# Design review: a minibinder for a cyclic nucleotide-binding domain

This site asks a binder to cover nonpolar helical surface while accommodating acidic and basic side chains scattered among the leucines, isoleucines and alanines. The target is a cyclic nucleotide-binding domain-containing protein from Alphaproteobacteria, and the binder is a 68-residue, three-helix minibinder. All structures and binding outcomes here are computed predictions, not experimental findings.

Target sequence: MDDAAAILGRADFFMICDDEQRRMLGFASDRRHVEADEVIYKAGTVPEGAYVLIEGTLKARNEGVEAGKPYALSEPGSVVSTMALILDKPRPVTITAVTDCELLFVPRTAFLKLVRQYPELAQKAAQRIERELNGYLGALDPLRRKMKSR

Starting binder: NDLKKLLKRIVLKRLKKFFGDDGDGFDEEELKSKVKDPEIQRMAEKEYKSKHDFDFAEKLVLIKEVLE

Co-folded model of the target and the binder:
């Protein structure tokens, strides 16, 4: 059984943390086993934290205006809902286990406490999220060109 | 000073650039109206499906939260 800090060190998002910060966060985190077909998040509910996928396959589906095809996630170290670490708002995504899964649950309260203690971590988190936002908006470039009228 | 304030500034800056030309920024309420437009949401969903990663759905949640 891997140590929680080691699991966080393999999760791409948590590379913004140093080793000590990952150990602190790991102490507050819980390893969880879920069965195939178990619902991890239900769309419209406010999650209390994020999950790091250790093993198994999850699927996700948007439940909002554009309810669509499920998307599968099986890459170990994937973080399922990085915004759940920061925002206490409902998510549009239902996430279900496809197989039995091993997960690490990371509480939002623990992450935000760490961010308050380490201002440089807040900056690194913001910079990481900005890069992801730029990627998202860049992928929508054809939409941008159609919508440039004001 | 917290992370949410930093994220709000980042999101507004990037949305202003995305929806306007340099120097033609929209105010916060105009950006909110643009984000809520069903046509824009439908087109964003289409691009999300073509990119395979539900992290894009998470970015839409971030944008909506910041503009609330």
């Amino acid at each position: 059984m891997d140590d929680a800090a080691a699991i966080l060190g393999r999760a791409d998002f948590f590379m913004i943390c140093d080793d000590e910060q990952r150990r602190m966060l790991g102490f507050a985190s819980d390893r969880r086993h879920v069965e195939a077909d178990e619902v991890i998040y239900k769309a419209g509910t406010v999650p209390e934290g994020a999950y790091v996928l250790i093993e198994g396959t999850l699927k996700a589906r948007n439940e909002g205006v554009e309810a669509g095809k499920p998307y599968a996630l099986s890459e170990p170290g994937s973080v399922v809902s990085t915004m759940a670490l920061i925002l206490d708002k409902p998510r549009p995504v239902t996430i279900t286990a496809v197989t039995d899964c091993e997960l690490l649950f990371v509480p939002r309260t623990a992450f935000l406490k760490l961010v308050r203690q380490y201002p440089e971590l807040a900056q690194k988190a913001a910079q990481r999220i900005e890069r992801e936002l730029n990627g998202y908006l860049g992928a929508l470039d054809p939409l941008r060109r159609k919508m440039k009228s004001r | 000073n917290d992370l949410k304030k930093l994220l709000k500034r980042i999101v507004l800056k990037r949305l202003k650039k995305f929806f306007g030309d340099d120097g033609d920024g929209f105010d916060e309420e105009e950006l909110k109206s643009k984000v809520k437009d069903p046509e824009i949401q439908r087109m964003a969903e289409k691009e999300y499906k073509s990119k395979h990663d539900f992290d894009f759905a998470e970015k839409l949640v971030l944008i909506k939260e910041v503009l609330e």

Each candidate is built from, and compared with, the reference: the best design so far.

## L7F, R42E and K51L

If you make L7F, R42E and K51L, predicted binding drops sharply. Binder Leu7 normally rests against target Ile86, Ala126 and Ile129, while binder Arg42 grazes target Glu66 and binder Lys51 meets target Ala139. The candidate has no reliable pose. Phenylalanine may crowd leucine's space, but the replacements cannot be judged separately.

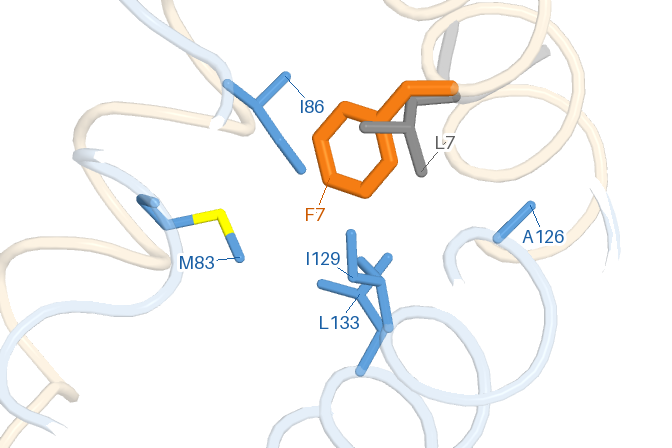
L7F beside target Ile86, Ala126 and Ile129, with the old side chain gray, the new one orange and target residues blue. Each close-up shows one of several predicted models, with close polar atoms joined by dashes; some don't hold up in repeat predictions, and the text doesn't count them.

## P38F and A44V

With P38F and A44V, the binder is predicted to bind more strongly than the reference. In binder helix 2, Pro38 has no lasting contact, whereas Phe38 lies against target Leu140, Leu143, Arg144 and Met147. Binder Val44 loses alanine's contact with target Leu140, and the pose shifts. The ring covering nonpolar surface is a plausible source of the gain, though it is not isolated. Both replacements carry forward.

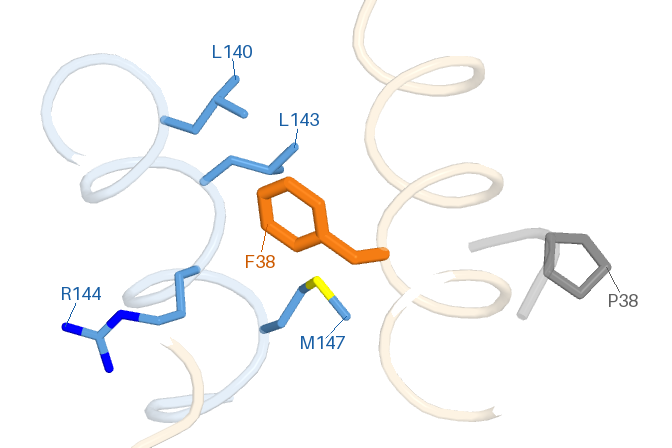
P38F with target Leu140, Leu143, Arg144 and Met147, the old binder overlaid on the new pose.

## S50M and K51V

S50M with K51V yields a binder expected to grip the target far less firmly. Binder position 50 trades glancing contacts with target Lys69 and Tyr71 for one with Tyr136, and binder Val51 only brushes Tyr71, which lysine lay against. The pose shifts, and binder Phe56 leaves target Leu140. Neither hydrophobic replacement finds much surface to bury.

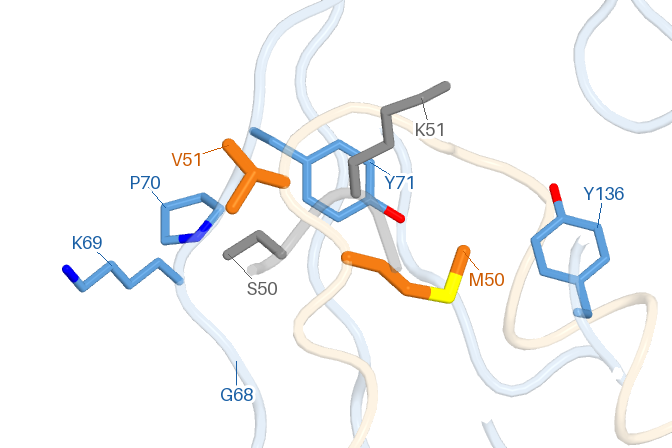
S50M and K51V with target Lys69, Tyr71 and Tyr136.

## L62Y, E65F and E68R

The modelled affinity of the L62Y, E65F and E68R candidate is lower than the reference's. Binder Tyr62 keeps target Met83 and Leu87 and adds Ile129. However, binder Glu65 and Glu68 both lose their salt bridges to target Lys89, and the new Arg68 puts positive charge beside it. The poorer charge match probably outweighs the added packing.

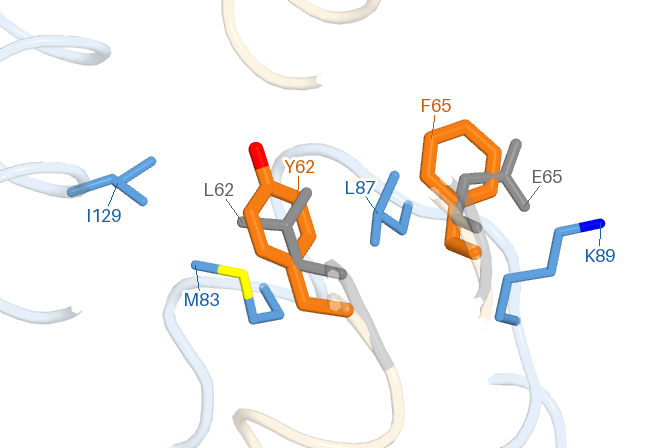
L62Y and E65F with target Met83, Leu87, Lys89 and Ile129.

## E45Q and E68Q

Relative to the reference, E45Q and E68Q make the predicted interaction neither stronger nor weaker. Binder Gln45 still touches target Leu143 but loses the salt bridge to Lys146, and binder Gln68 lets go of target Lys89. Both bridges seem dispensable, perhaps because water competes well for exposed charges. The reference stays.

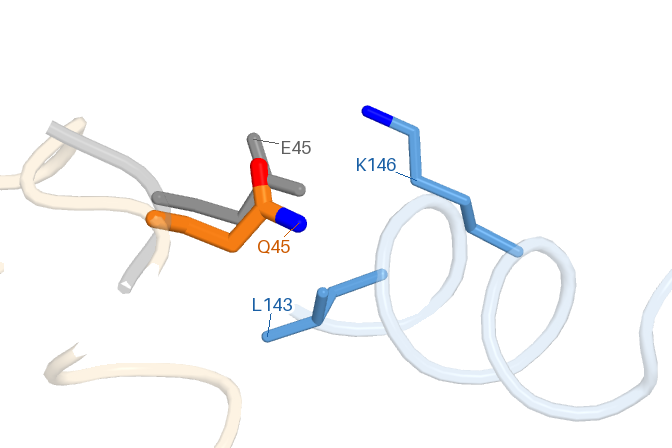
E45Q with target Leu143 and Lys146.

## F18Y and L62Y

If you make F18Y and L62Y, computed binding falls steeply. Binder Phe18 normally covers target Leu137, Leu140 and Arg144, and binder Leu62 meets target Met83 and Leu87. No dependable pose emerges. Tyr62 was accommodated in an earlier, weaker candidate, so suspicion falls on the new hydroxyl at position 18, without proof.

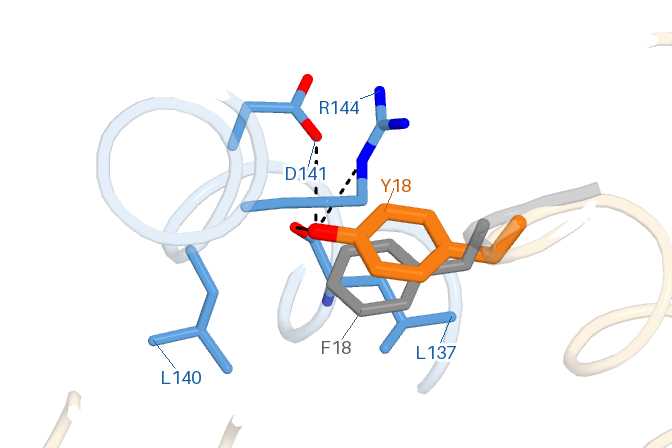
F18Y with target Leu137, Leu140, Asp141 and Arg144.

## F18L and E45Q

With F18L and E45Q, the binder is modelled as binding more weakly. Binder Leu18 touches target Leu137 and Asp141 but loses Leu140 and Arg144, including a backbone hydrogen bond to the latter. The pose shifts, and binder Gln45 disengages. Since E45Q appeared in a neutral pair, losing the ring is the likelier cause.

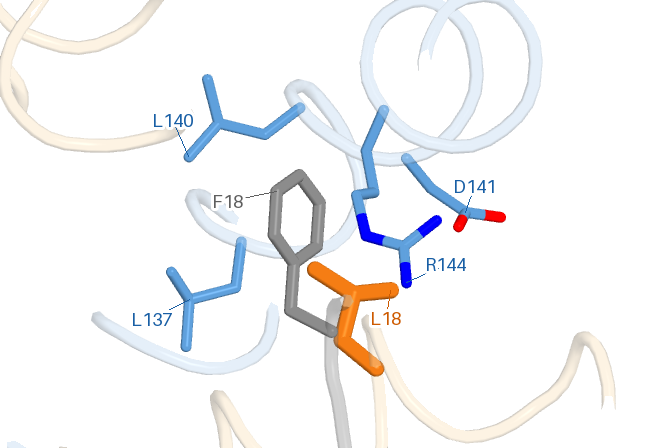
F18L with target Leu137, Leu140, Asp141 and Arg144.

## L7H, D55E and E65K

L7H, D55E and E65K yield a binder with a much weaker predicted grip. No trustworthy pose remains, so explanations rest on the old contacts. Binder His7 would bring polarity between target Ile86 and Ile129, and binder Lys65 would face target Lys89, reversing an attraction. The effect of lengthening binder Asp55, beside target Tyr136, is unknown.

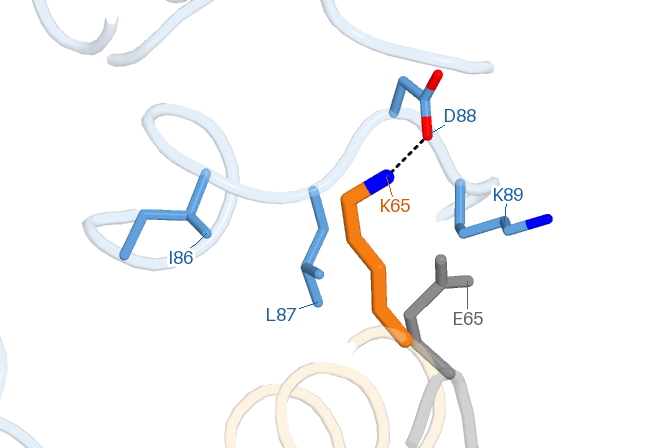
E65K with target Leu87, Asp88 and Lys89.

## K51A and F54T

The K51A and F54T candidate's computed affinity is about the same as the reference's. Binder Ala51 still meets target Tyr71, and binder Thr54 retains target Ala60 and Val93 while losing Ile95. This binder loop apparently tolerates smaller side chains, but the reference is unchanged.

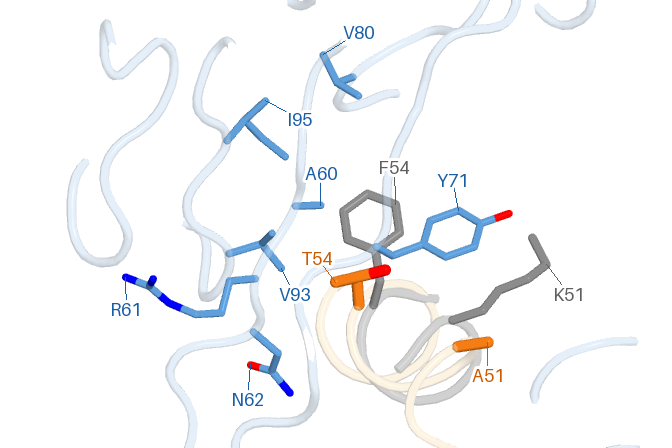
F54T and K51A with target Ala60, Tyr71, Val93 and Ile95.

## L3K, R42E and E58A

Relative to the reference, L3K, R42E and E58A make the predicted interaction far weaker. The pose becomes uncertain. Binder Lys3 would put charge into the nonpolar pocket of target Ile86, Val115, Ala125 and Ala126. Binder Ala58 cannot reproduce glutamate's hydrogen bonds to target Ser81 and the Met83 backbone. Either could be costly, as could reversing binder Arg42's charge beside target Leu143.

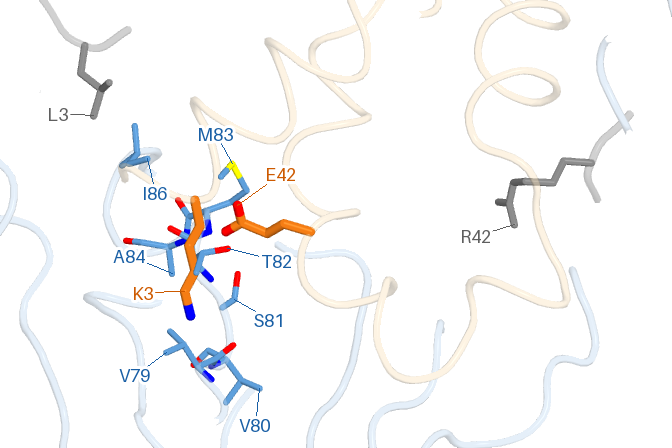
The L3K and R42E candidate overlaid on the earlier pose, with target Ser81, Met83 and Ile86.

## L6I, R14D and D53P

If you make L6I, R14D and D53P, predicted binding goes down. Binder Arg14 forms a salt bridge with target Glu130, hydrogen-bonds to Asn134 and leans on Leu133; aspartate gives these up and likely repels Glu130. Binder Ile6 keeps target Ala126 but loses Ala122 and Gln123. Binder Pro53's new contacts with target Ala60 and Tyr71 apparently do not compensate.

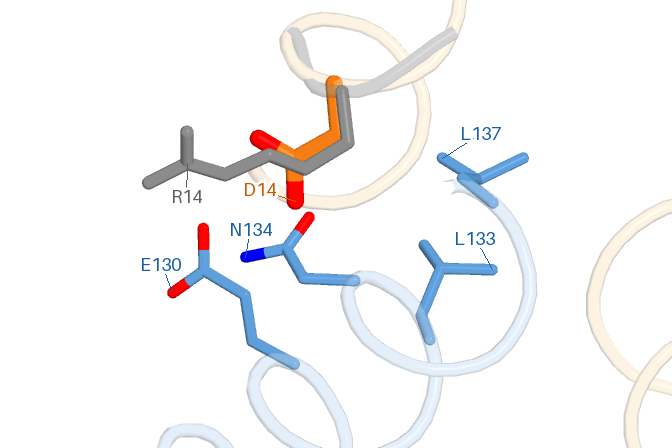
R14D with target Glu130, Leu133 and Asn134.

## K51F and E58R

With K51F and E58R, the binder is expected to bind much more weakly. No credible pose results. Arginine at binder position 58 cannot accept hydrogen bonds as glutamate can around target Ser81 and Met83, which may explain the loss. Binder Phe51, replacing lysine beside target Tyr71, may also contribute.

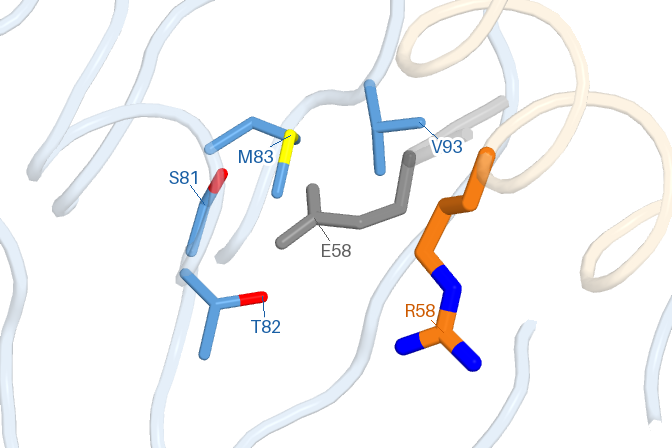
E58R overlaid on the earlier pose, with target Ser81, Thr82, Met83 and Val93.

## D53N and F56D

D53N and F56D yield a binder predicted to grip more firmly. Binder Asn53 settles against target Tyr71, whereas aspartate merely skimmed Asn62. Binder Asp56 retains target Tyr136 but loses phenylalanine's contact with Leu140. The contacts do not readily explain the gain. This candidate becomes the reference.

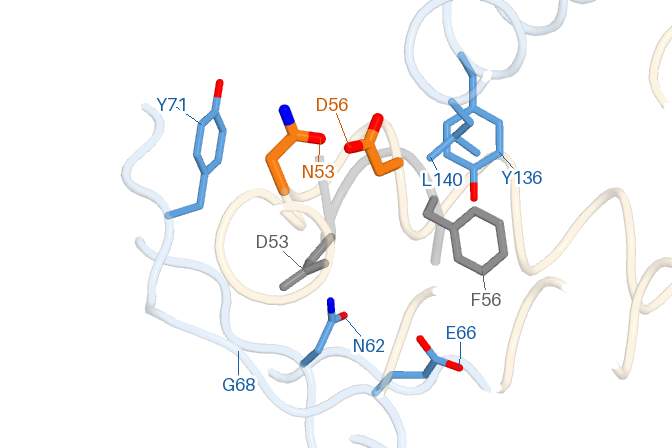
F56D and D53N with target Asn62, Tyr71, Tyr136 and Leu140.

## K4E and M43Y

The K4E and M43Y candidate appears to have lower affinity than the reference in the model. Binder Glu4 still meets target Leu87, but binder Tyr43 only grazes target Val65, where methionine sat closely. Binder Arg14 loses its bridge to target Glu130, and binder Glu58 its bond to the target Met83 backbone. No single cause stands out.

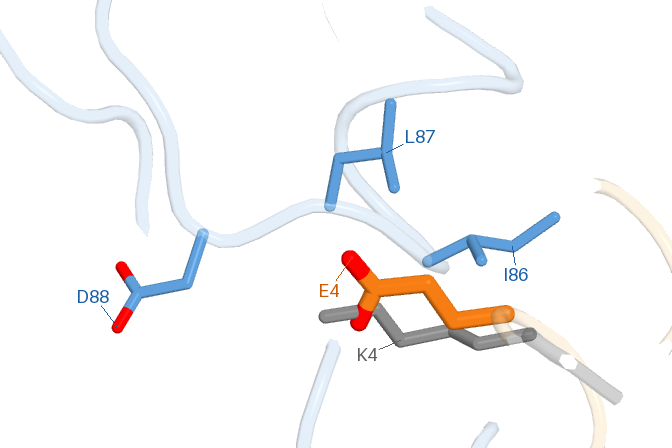
K4E with target Ile86, Leu87 and Asp88.

## N1Y and E45R

Relative to the reference, N1Y and E45R leave the computed interaction about as strong. Binder Tyr1 reaches target Pro119 and Ala122, where asparagine only brushed Leu112. Binder Arg45 keeps target Leu143 without the Lys146 salt bridge, again suggesting that this charge pair matters little. Neither replacement is kept.

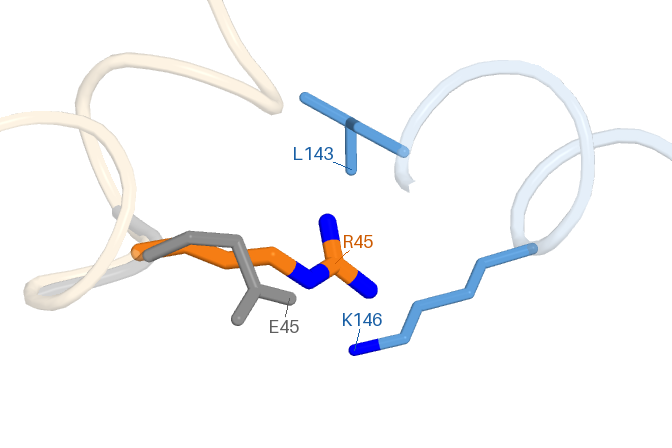
E45R with target Leu143 and Lys146.

## Y48A and H52G

If you make Y48A and H52G, modelled binding declines. Binder Tyr48 covers target Leu140 and Leu143, which alanine does not reach. Binder position 52 makes only marginal contacts as either histidine or glycine. Lost nonpolar coverage is a reasonable explanation, although glycine may also loosen the loop.

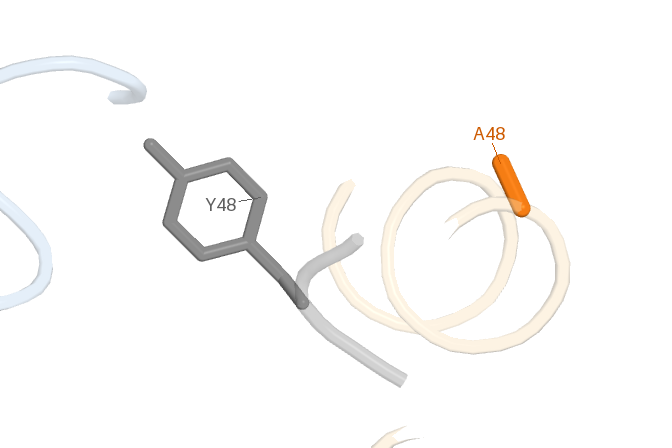
Y48A, with the old binder overlaid on the new pose and no target residue close enough to draw.

## L3I and F18M

With L3I and F18M, the binder is predicted to bind far more weakly. Binder Ile3 stays in its pocket, exchanging target Ala126 for Phe111. Binder Met18 keeps target Leu140 and the backbone bond to Arg144 but loses packing against Leu137, Asp141 and Arg144. Other helix 1 contacts with target Ile86 and Leu133 disappear, suggesting that shape matters here as well as hydrophobicity.

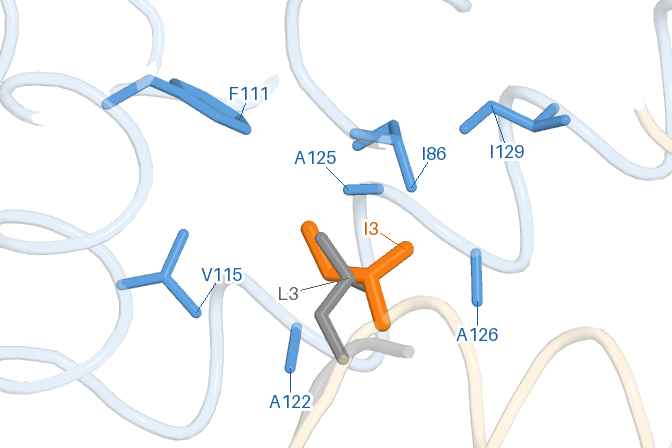
L3I with target Ile86, Phe111, Val115, Ala122, Ala125 and Ala126.

## K4L, E45M and K59M

K4L, E45M and K59M yield a binder expected to grip more firmly than the reference. Binder Met59 gives up lysine's salt bridge with target Glu132, stays against Glu132 and Tyr136, and adds Met83 and Leu133. Binder Met45 trades target Leu143 and Lys146 for Met147, while binder Leu4 has only slight contact with target Leu87. Exchanging salt bridges for nonpolar burial plausibly helps, though no replacement is isolated. All three are kept.

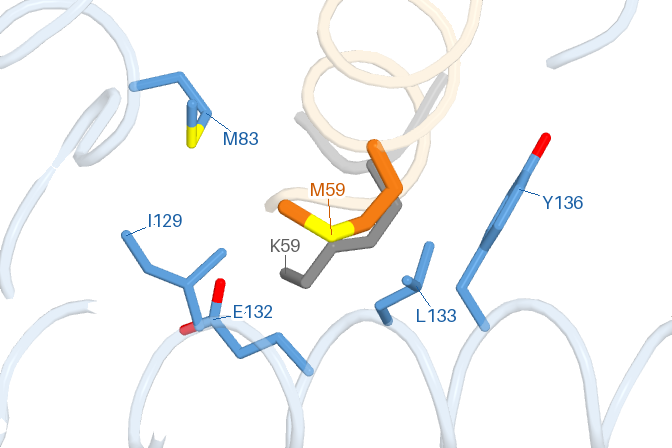
K59M with target Met83, Glu132, Leu133 and Tyr136.

## The resulting design

The best design combines K4L, P38F, A44V, E45M, D53N, F56D and K59M. It has a confidently modelled interface and is predicted to bind far better than the start.

Final binder: NDLLKLLKRIVLKRLKKFFGDDGDGFDEEELKSKVKDFEIQRMVMKEYKSKHNFDDAEMLVLIKEVLE

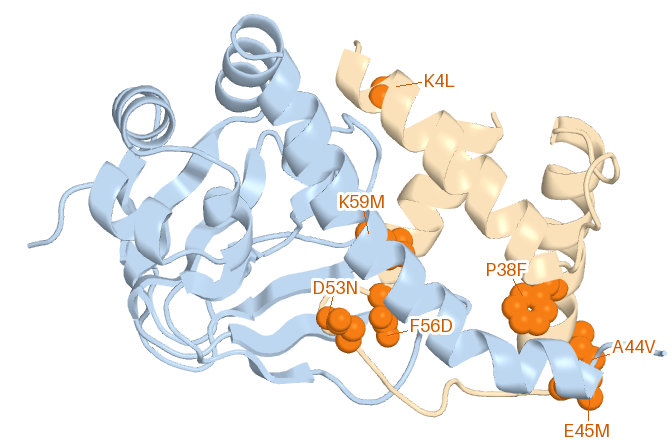
The final complex, with the target pale blue, the binder pale orange and side chains differing from the start as orange spheres.

## What this target wants

The predictions favor well-fitted nonpolar side chains along the target's helices, though every inference comes from combined replacements. They favor leucine at binder positions 3 and 7, around target Ile86 and Ala126, and phenylalanine at 18 and 38, on either side of target Leu140 and Arg144. Methionine at binder position 59 suits target Met83, Leu133 and Tyr136, and Tyr48 appears worth retaining.

Among polar binder residues, they favor Arg14 near target Asn134, Glu58 against target Ser81 and Arg91, and Glu65 beside target Lys89. Binder positions 45, 54 and 68 look more forgiving.

The predictions argue against polar groups at binder positions 3 and 7, replacing Phe18, reversing charge at 14, 58 or 65, and hydrophobes larger than alanine at 51. Binder Asp55 and Asp56 remain near target Glu132 and Glu66, respectively, and whether relieving those like-charge pairings would help is untested.